Designing a nanobody against ribosomal protein bS6

An arginine projecting from a β-strand marked this site on bS6, a protein of the bacterial small ribosomal subunit. Around it lay nonpolar strand residues, several acidic side chains and a tyrosine-bearing loop.

The target sequence was: MAKVTANYEVVYIVDPAQGEESIAAMVAKFKALAEQHGSAVEVEEWGARKLAYPINYKNDGYYVLMTFTSGPEFPKELDRVLGITEGVMRSMIVCKGE

The starting nanobody was: EVQLLESGGGEVQPGGSLRLSCAASGFTFSHYIMSWYRQAPGKQREWVSTIDHRGNTEYAESVKGRFTISRDNAKNTLYLQMSSLRAEDTAVYYCAKLDYDRGRGELGVPYYWGQGTLVTVKP

All structures and outcomes here were computed, so they describe predicted interface quality without support from experiment. Residues are numbered sequentially along each chain, not by an antibody scheme.

In the starting model, the binder's CDR2 residues D52 and E58 formed salt bridges with that arginine, target R90, while H53 and R54 engaged target D79 on a helix. CDR1 and CDR3 lay over the strands, and framework W47 rested against target Y53 and P54. This design was the first running best, and a script chose the swaps.

In trial 1, R54→Q + L98→Y was a large step backward in predicted binding. Binder R54 had formed a salt bridge with target D79, hydrogen-bonded to its backbone and to S91, and rested on G83. L98 in CDR3 had leaned on target Y53. The variant could not be placed reliably. Glutamine's lack of charge was a plausible cause, though the bulkier tyrosine may also have mattered.

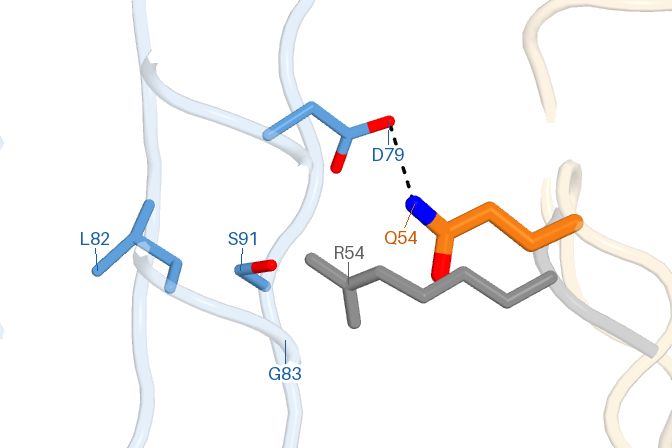
R54→Q is shown with target D79, L82, G83 and S91, with the old side chain gray, the new one orange and target residues blue. Dashes in these pictures mark polar contacts in a single prediction; a bond that most other predictions lack is treated as absent in the text.

Trial 2 made T50→L + D52→N in CDR2, and the prediction, in short, was much worse. Binder T50 had touched target Y53, and D52 had paired with target R90. No dependable model of the complex emerged. Asparagine cannot form a salt bridge and leucine needs more room than threonine, so either swap could have been responsible.

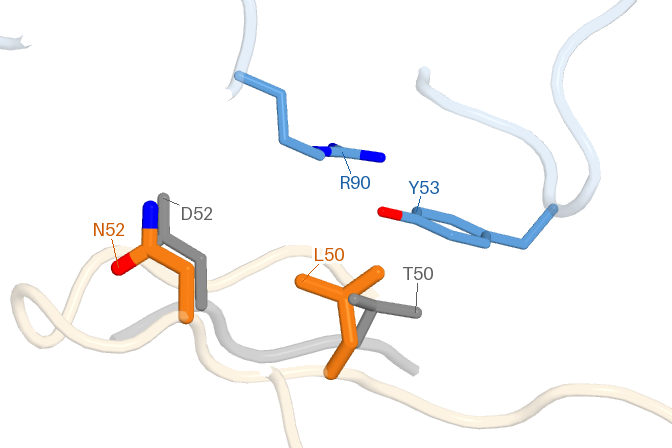
T50→L + D52→N is shown beside target Y53 and R90.

With D52→E + R54→K + D99→E in trial 3, the complex was expected to form far less readily. Binder D52 and R54 had paired with target R90 and D79, while D99 in CDR3 only grazed target M92. Every charge was conserved, yet the binder's position became uncertain, suggesting that side-chain length and shape mattered as well.

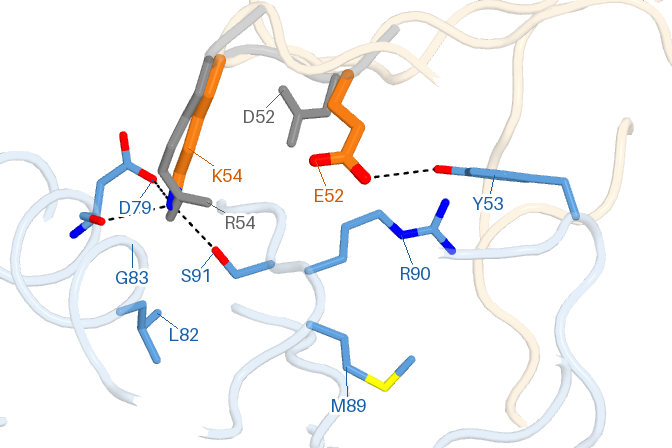
R54→K and D52→E are shown among target residues including D79, R90 and S91.

Swapping in G103→D in trial 4 left the nanobody about as good a predicted binder. Neither residue at this CDR3 position kept contact with the target. A hydrogen bond from binder T28 to target E98 disappeared at no evident cost. The swap was not kept.

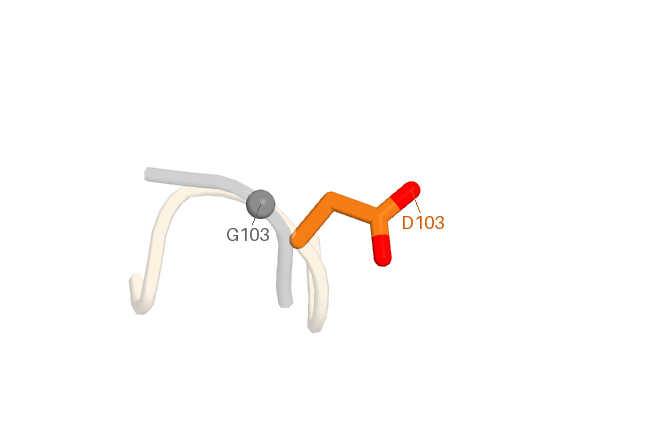
G103→D is shown with no target residue near enough to draw.

With R104→L in trial 5, predicted affinity roughly stayed put. The CDR3 arginine had made no lasting contact. The leucine hydrogen-bonded to target R49 through its backbone, which requires no particular side chain, and binder T28 again lost its bond. The starting design remained the running best.

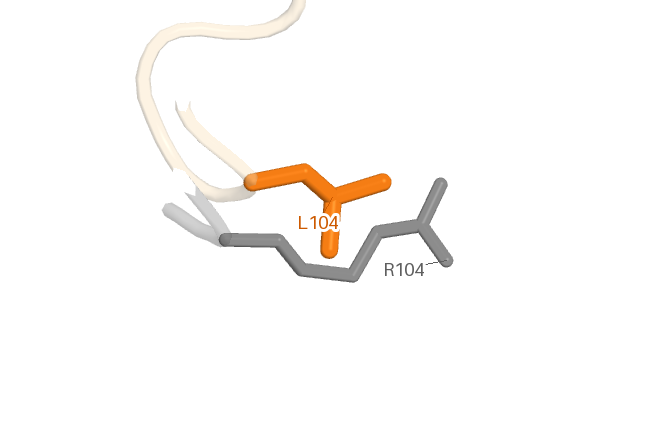
R104→L is shown without target residues, none being close enough to draw.

In trial 6, Y32→K impaired modelled binding. The CDR1 tyrosine had lain against target M92 and V94, whereas lysine found no steady partner. Other contacts shifted, with binder Y100 gaining target M92 and binder E58 losing its packing on target Y53. The nonpolar patch probably suited a ring better than a flexible, charged chain.

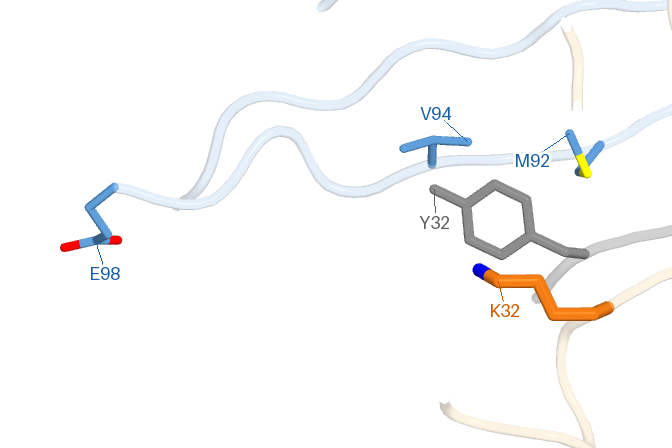
Y32→K is shown with target M92, V94 and E98.

In trial 7, H31→N was neither a gain nor a loss in predicted binding. The CDR1 histidine had only brushed target M92, I93 and E98, and asparagine still brushed M92 and I93, as befits a peripheral position. The swap was not carried forward.

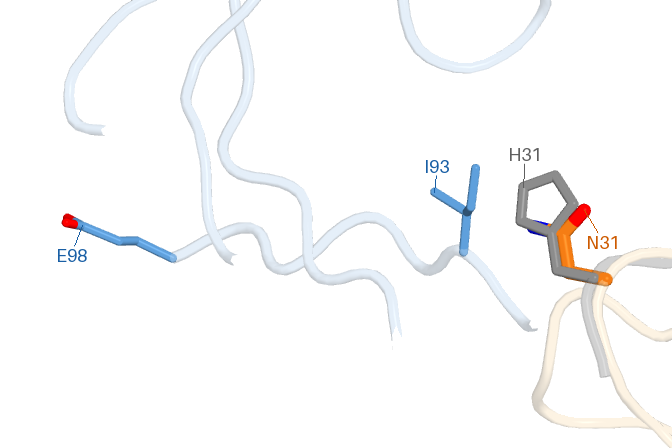
H31→N is shown near target I93 and E98.

Trial 8 combined H31→T + I33→T + G103→D + E106→D, and the prediction, in a word, was better. In CDR1, T31 barely reached target M92, and T33 gave up isoleucine's packing on target R90. Neither new CDR3 aspartate held a contact. Elsewhere, binder Y100 lost its hydrogen bond to target E9 but gained packing on Y63 and M92, and binder R102 no longer sat near the like charge of target K96. The benefit may have been indirect, and no single swap could be credited. All four entered the running best.

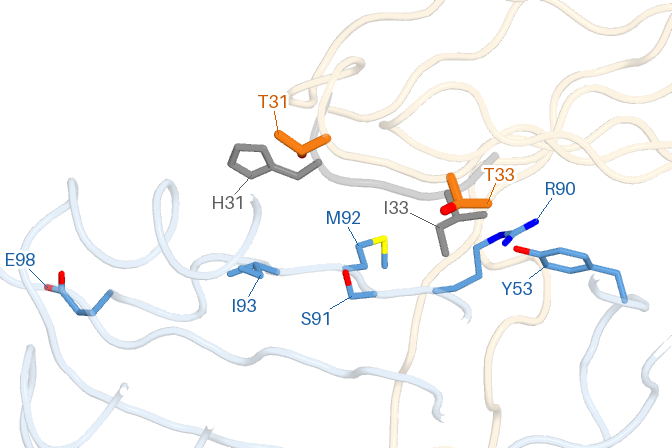
I33→T and H31→T are shown with target residues including Y53, R90, M92 and I93.

After R54→E + N56→H + Y100→I in trial 9, the complex was predicted to form much less readily. Binder R54 had paired with target D79, N56 had skimmed target R90, and Y100 had covered target V11, I13, Y63 and M92. No trustworthy pose remained. An acid facing D79 and the loss of the aromatic ring were both plausible liabilities.

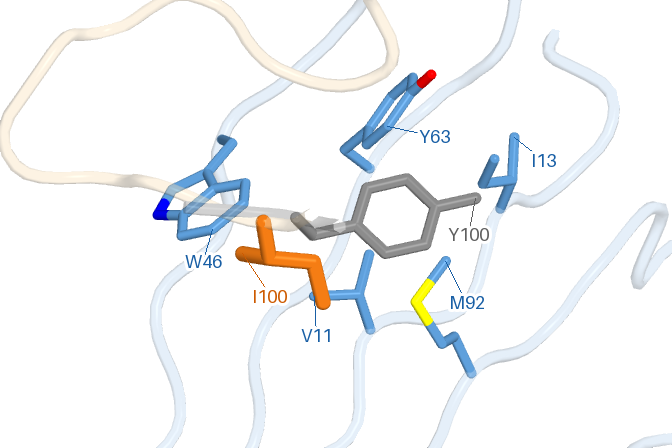
Y100→I is shown with target V11, I13, W46, Y63 and M92.

Swapping in R104→L + G108→H in trial 10 made a stronger predicted binder. In CDR3, glycine had scarcely reached target A52, while histidine settled against target Y63. Binder G105 also gained a backbone hydrogen bond to target R49. L104 held no contact and had been neutral alone in the starting design, which pointed to the added ring at 108 as the likelier contributor. Both swaps were kept.

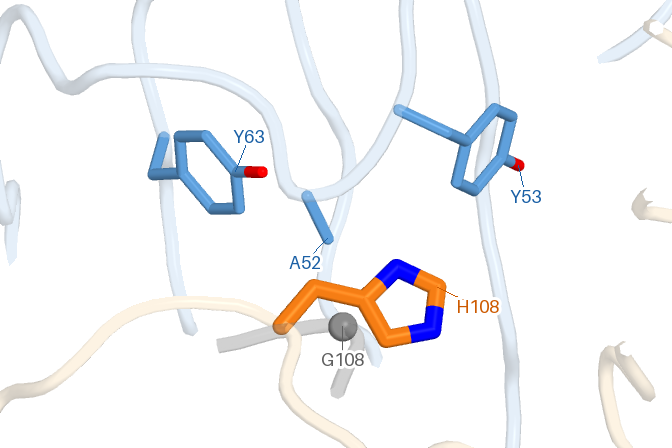
G108→H is shown beside target A52, Y53 and Y63.

With T31→N + D52→E + D106→L in trial 11, predicted affinity fell sharply. Binder T31 and D106 had made only glancing contacts, whereas D52 had formed a salt bridge with target R90. The variant had no reliable placement. D52→E had also been part of trial 3, which cast suspicion on the longer acid, although it was never tested alone.

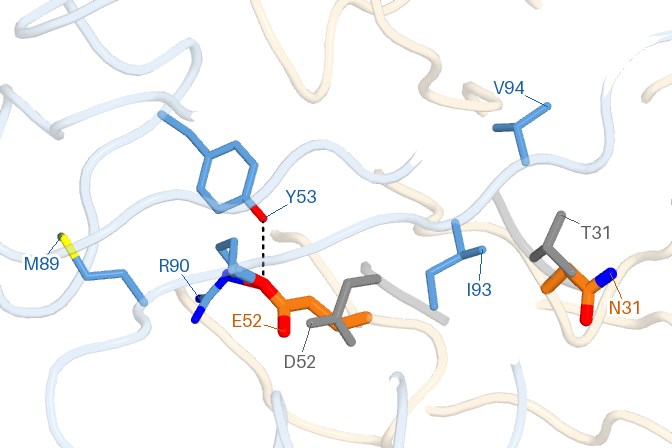
D52→E and T31→N are shown with target Y53, M89, R90, I93 and V94.

In trial 12, T33→M + Y100→W + H108→M boosted modelled binding. Binder M33 kept threonine's contact with target Y53 and added R90 and M92. Like the tyrosine, W100 covered target V11 and M92, but it exchanged W46 and Y63 for L65, V94 and E9, also hydrogen-bonding to E9. M108 left target Y63 for V11, I13, S91 and M92. Fuller coverage of the nonpolar strand surface probably helped, and the three swaps joined the running best together.

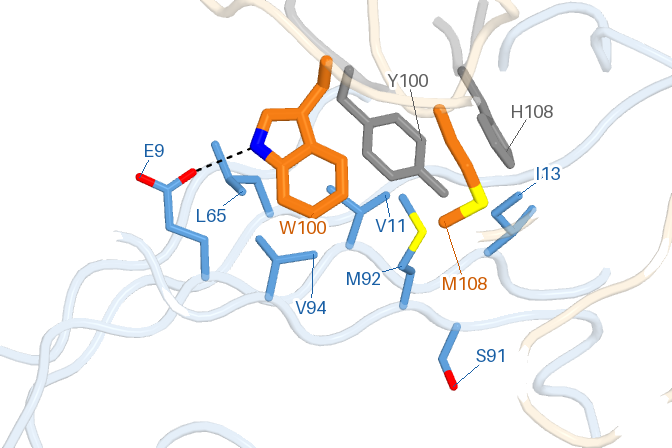
Y100→W and H108→M are shown over target residues including E9, V11, I13, M92 and V94.

In trial 13, Y32→M + N56→Y was a step backward in computed binding. Binder M32 lay on target M92 and V94 as tyrosine had, and Y56, like asparagine, hardly touched target R90. The contacts did not explain the decline.

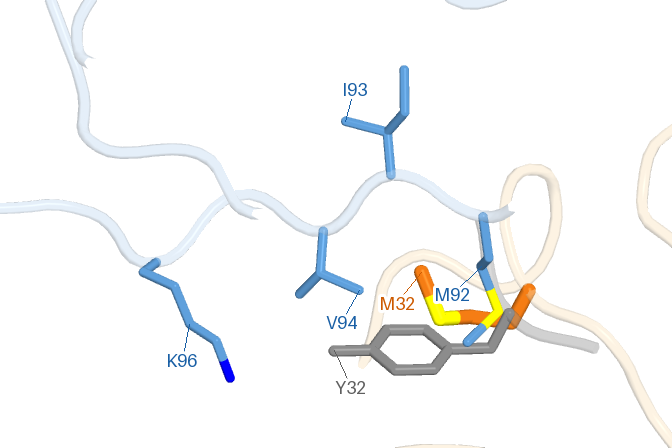
Y32→M is shown with target M92, I93, V94 and K96.

Trial 14 made R54→F + N56→G + L98→P, and the prediction, put briefly, was far worse. Binder F54 rested on target D79 and G83 without arginine's salt bridge or hydrogen bonds. G56 lost a faint contact with target R90, and P98 pressed on target M92, which leucine had only grazed. Binder W100 and M108 also lost packing on target E9 and V11, respectively. Nonpolar contact seemed a poor substitute for polar bonds at the helix, though proline may also have disturbed CDR3.

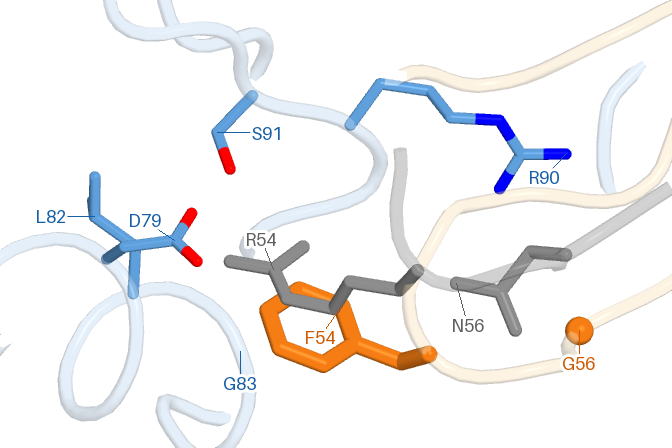
R54→F and N56→G are shown with target D79, L82, G83, R90 and S91.

With W100→Y in trial 15, the complex was expected to form far less readily. Tyrosine kept the hydrogen bond to target E9 and the contact with V11, but lost tryptophan's packing on E9, L65, M92 and V94. This lone swap isolated the value of W100 and suggested that its broad ring supplied something the hydrogen bond alone could not.

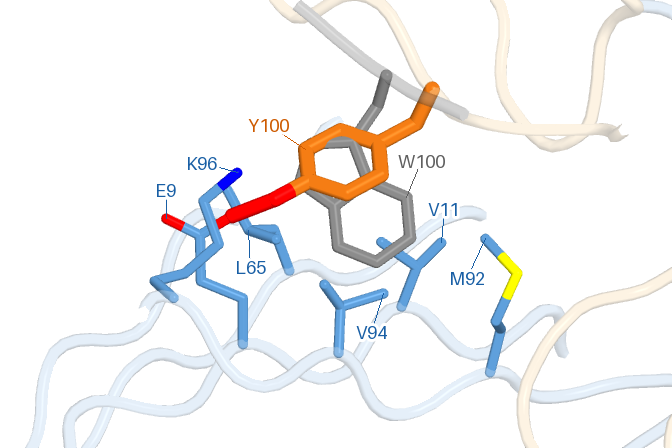
W100→Y is shown with target E9, V11, L65, M92, V94 and K96.

Swapping in M33→I in trial 16 left a stronger predicted binder. Isoleucine, the starting residue, kept contact with target M92 and gave up Y53 and R90. Meanwhile binder W100 gained packing on target K96, and binder R102 gained a salt bridge with target E9. The shorter, branched side chain may have let the remodelled CDR3 sit better. This design became the running best.

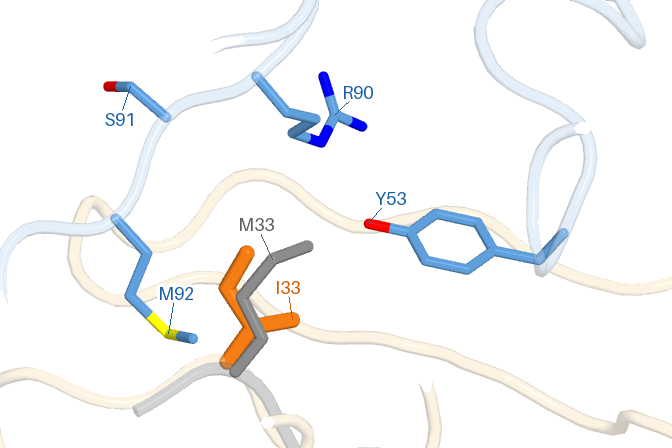
M33→I is shown with target Y53, R90, S91 and M92.

With W100→Y + Y111→E in trial 17, predicted affinity dropped steeply. Binder Y100 still hydrogen-bonded to target E9 and picked up W46, but lost V10, V94 and K96. The salt bridge from binder D99 to target K96 also vanished. Position 111 in CDR3 held no contact before or after. Given trial 15, losing tryptophan was the likelier cause.

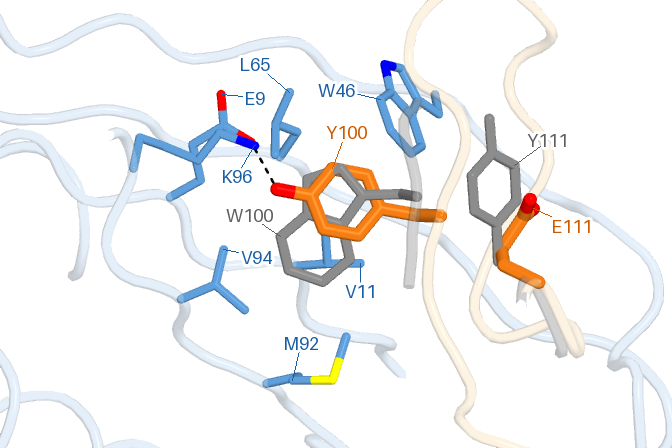
W100→Y + Y111→E is shown with target residues including E9, W46, V94 and K96.

In trial 18, T50→I + M108→Y severely impaired modelled binding. Binder I50 stayed against target Y53. Y108 kept methionine's packing on target V11, I13 and M92, traded S91 for Y63 and R90, and hydrogen-bonded to the backbone of V11 and M92. However, binder E58 lost its salt bridge with target R90. Crowding near that arginine may have outweighed the new contacts, but neither swap was isolated.

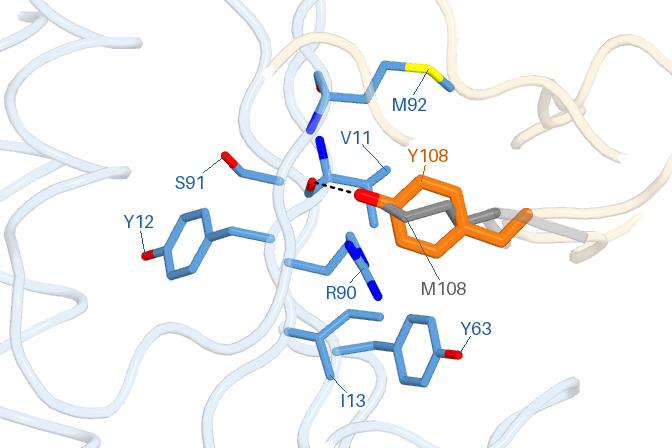
M108→Y is shown with target residues including V11, I13, Y63, R90 and M92.

The best design overall came from trial 16 and was predicted to bind far better than the start, with a confidently modelled interface. It carried H31→T + Y100→W + G103→D + R104→L + E106→D + G108→M, with position 33 back at isoleucine.

Its sequence was: EVQLLESGGGEVQPGGSLRLSCAASGFTFSTYIMSWYRQAPGKQREWVSTIDHRGNTEYAESVKGRFTISRDNAKNTLYLQMSSLRAEDTAVYYCAKLDWDRDLGDLMVPYYWGQGTLVTVKP

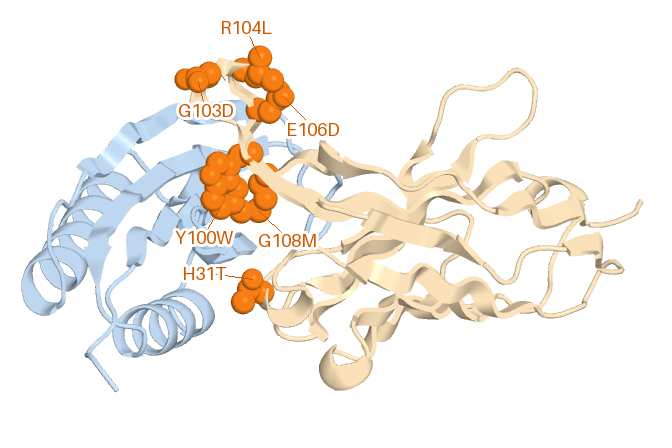
The final complex is shown with the target pale blue, the binder pale orange and side chains that differ from the start as orange spheres.

The predictions favored a binder that covered the target's nonpolar strand residues V11, I13, M92 and V94. The clearest support was for tryptophan at binder position 100, which combined broad packing with a hydrogen bond to target E9. Tyrosine at 32 and isoleucine at 33 also won direct comparisons, while flexible methionine at 108 was tested only in combination. Around this core, the best model paired binder R54 with target D79, E58 with target R90, D99 with target K96, and R102 with target E9 and E44. Binder W47 and T50 lay against target Y53.

Binder positions 31, 103 and 104 tolerated change. The predictions disfavored lysine at 32, a return to tyrosine at 100, and the combinations that enlarged T50. Every combination replacing R54 or D52 also fared much worse, even with charge conserved, so the predictions favored leaving both intact, although D52 was not among the final model's contacts.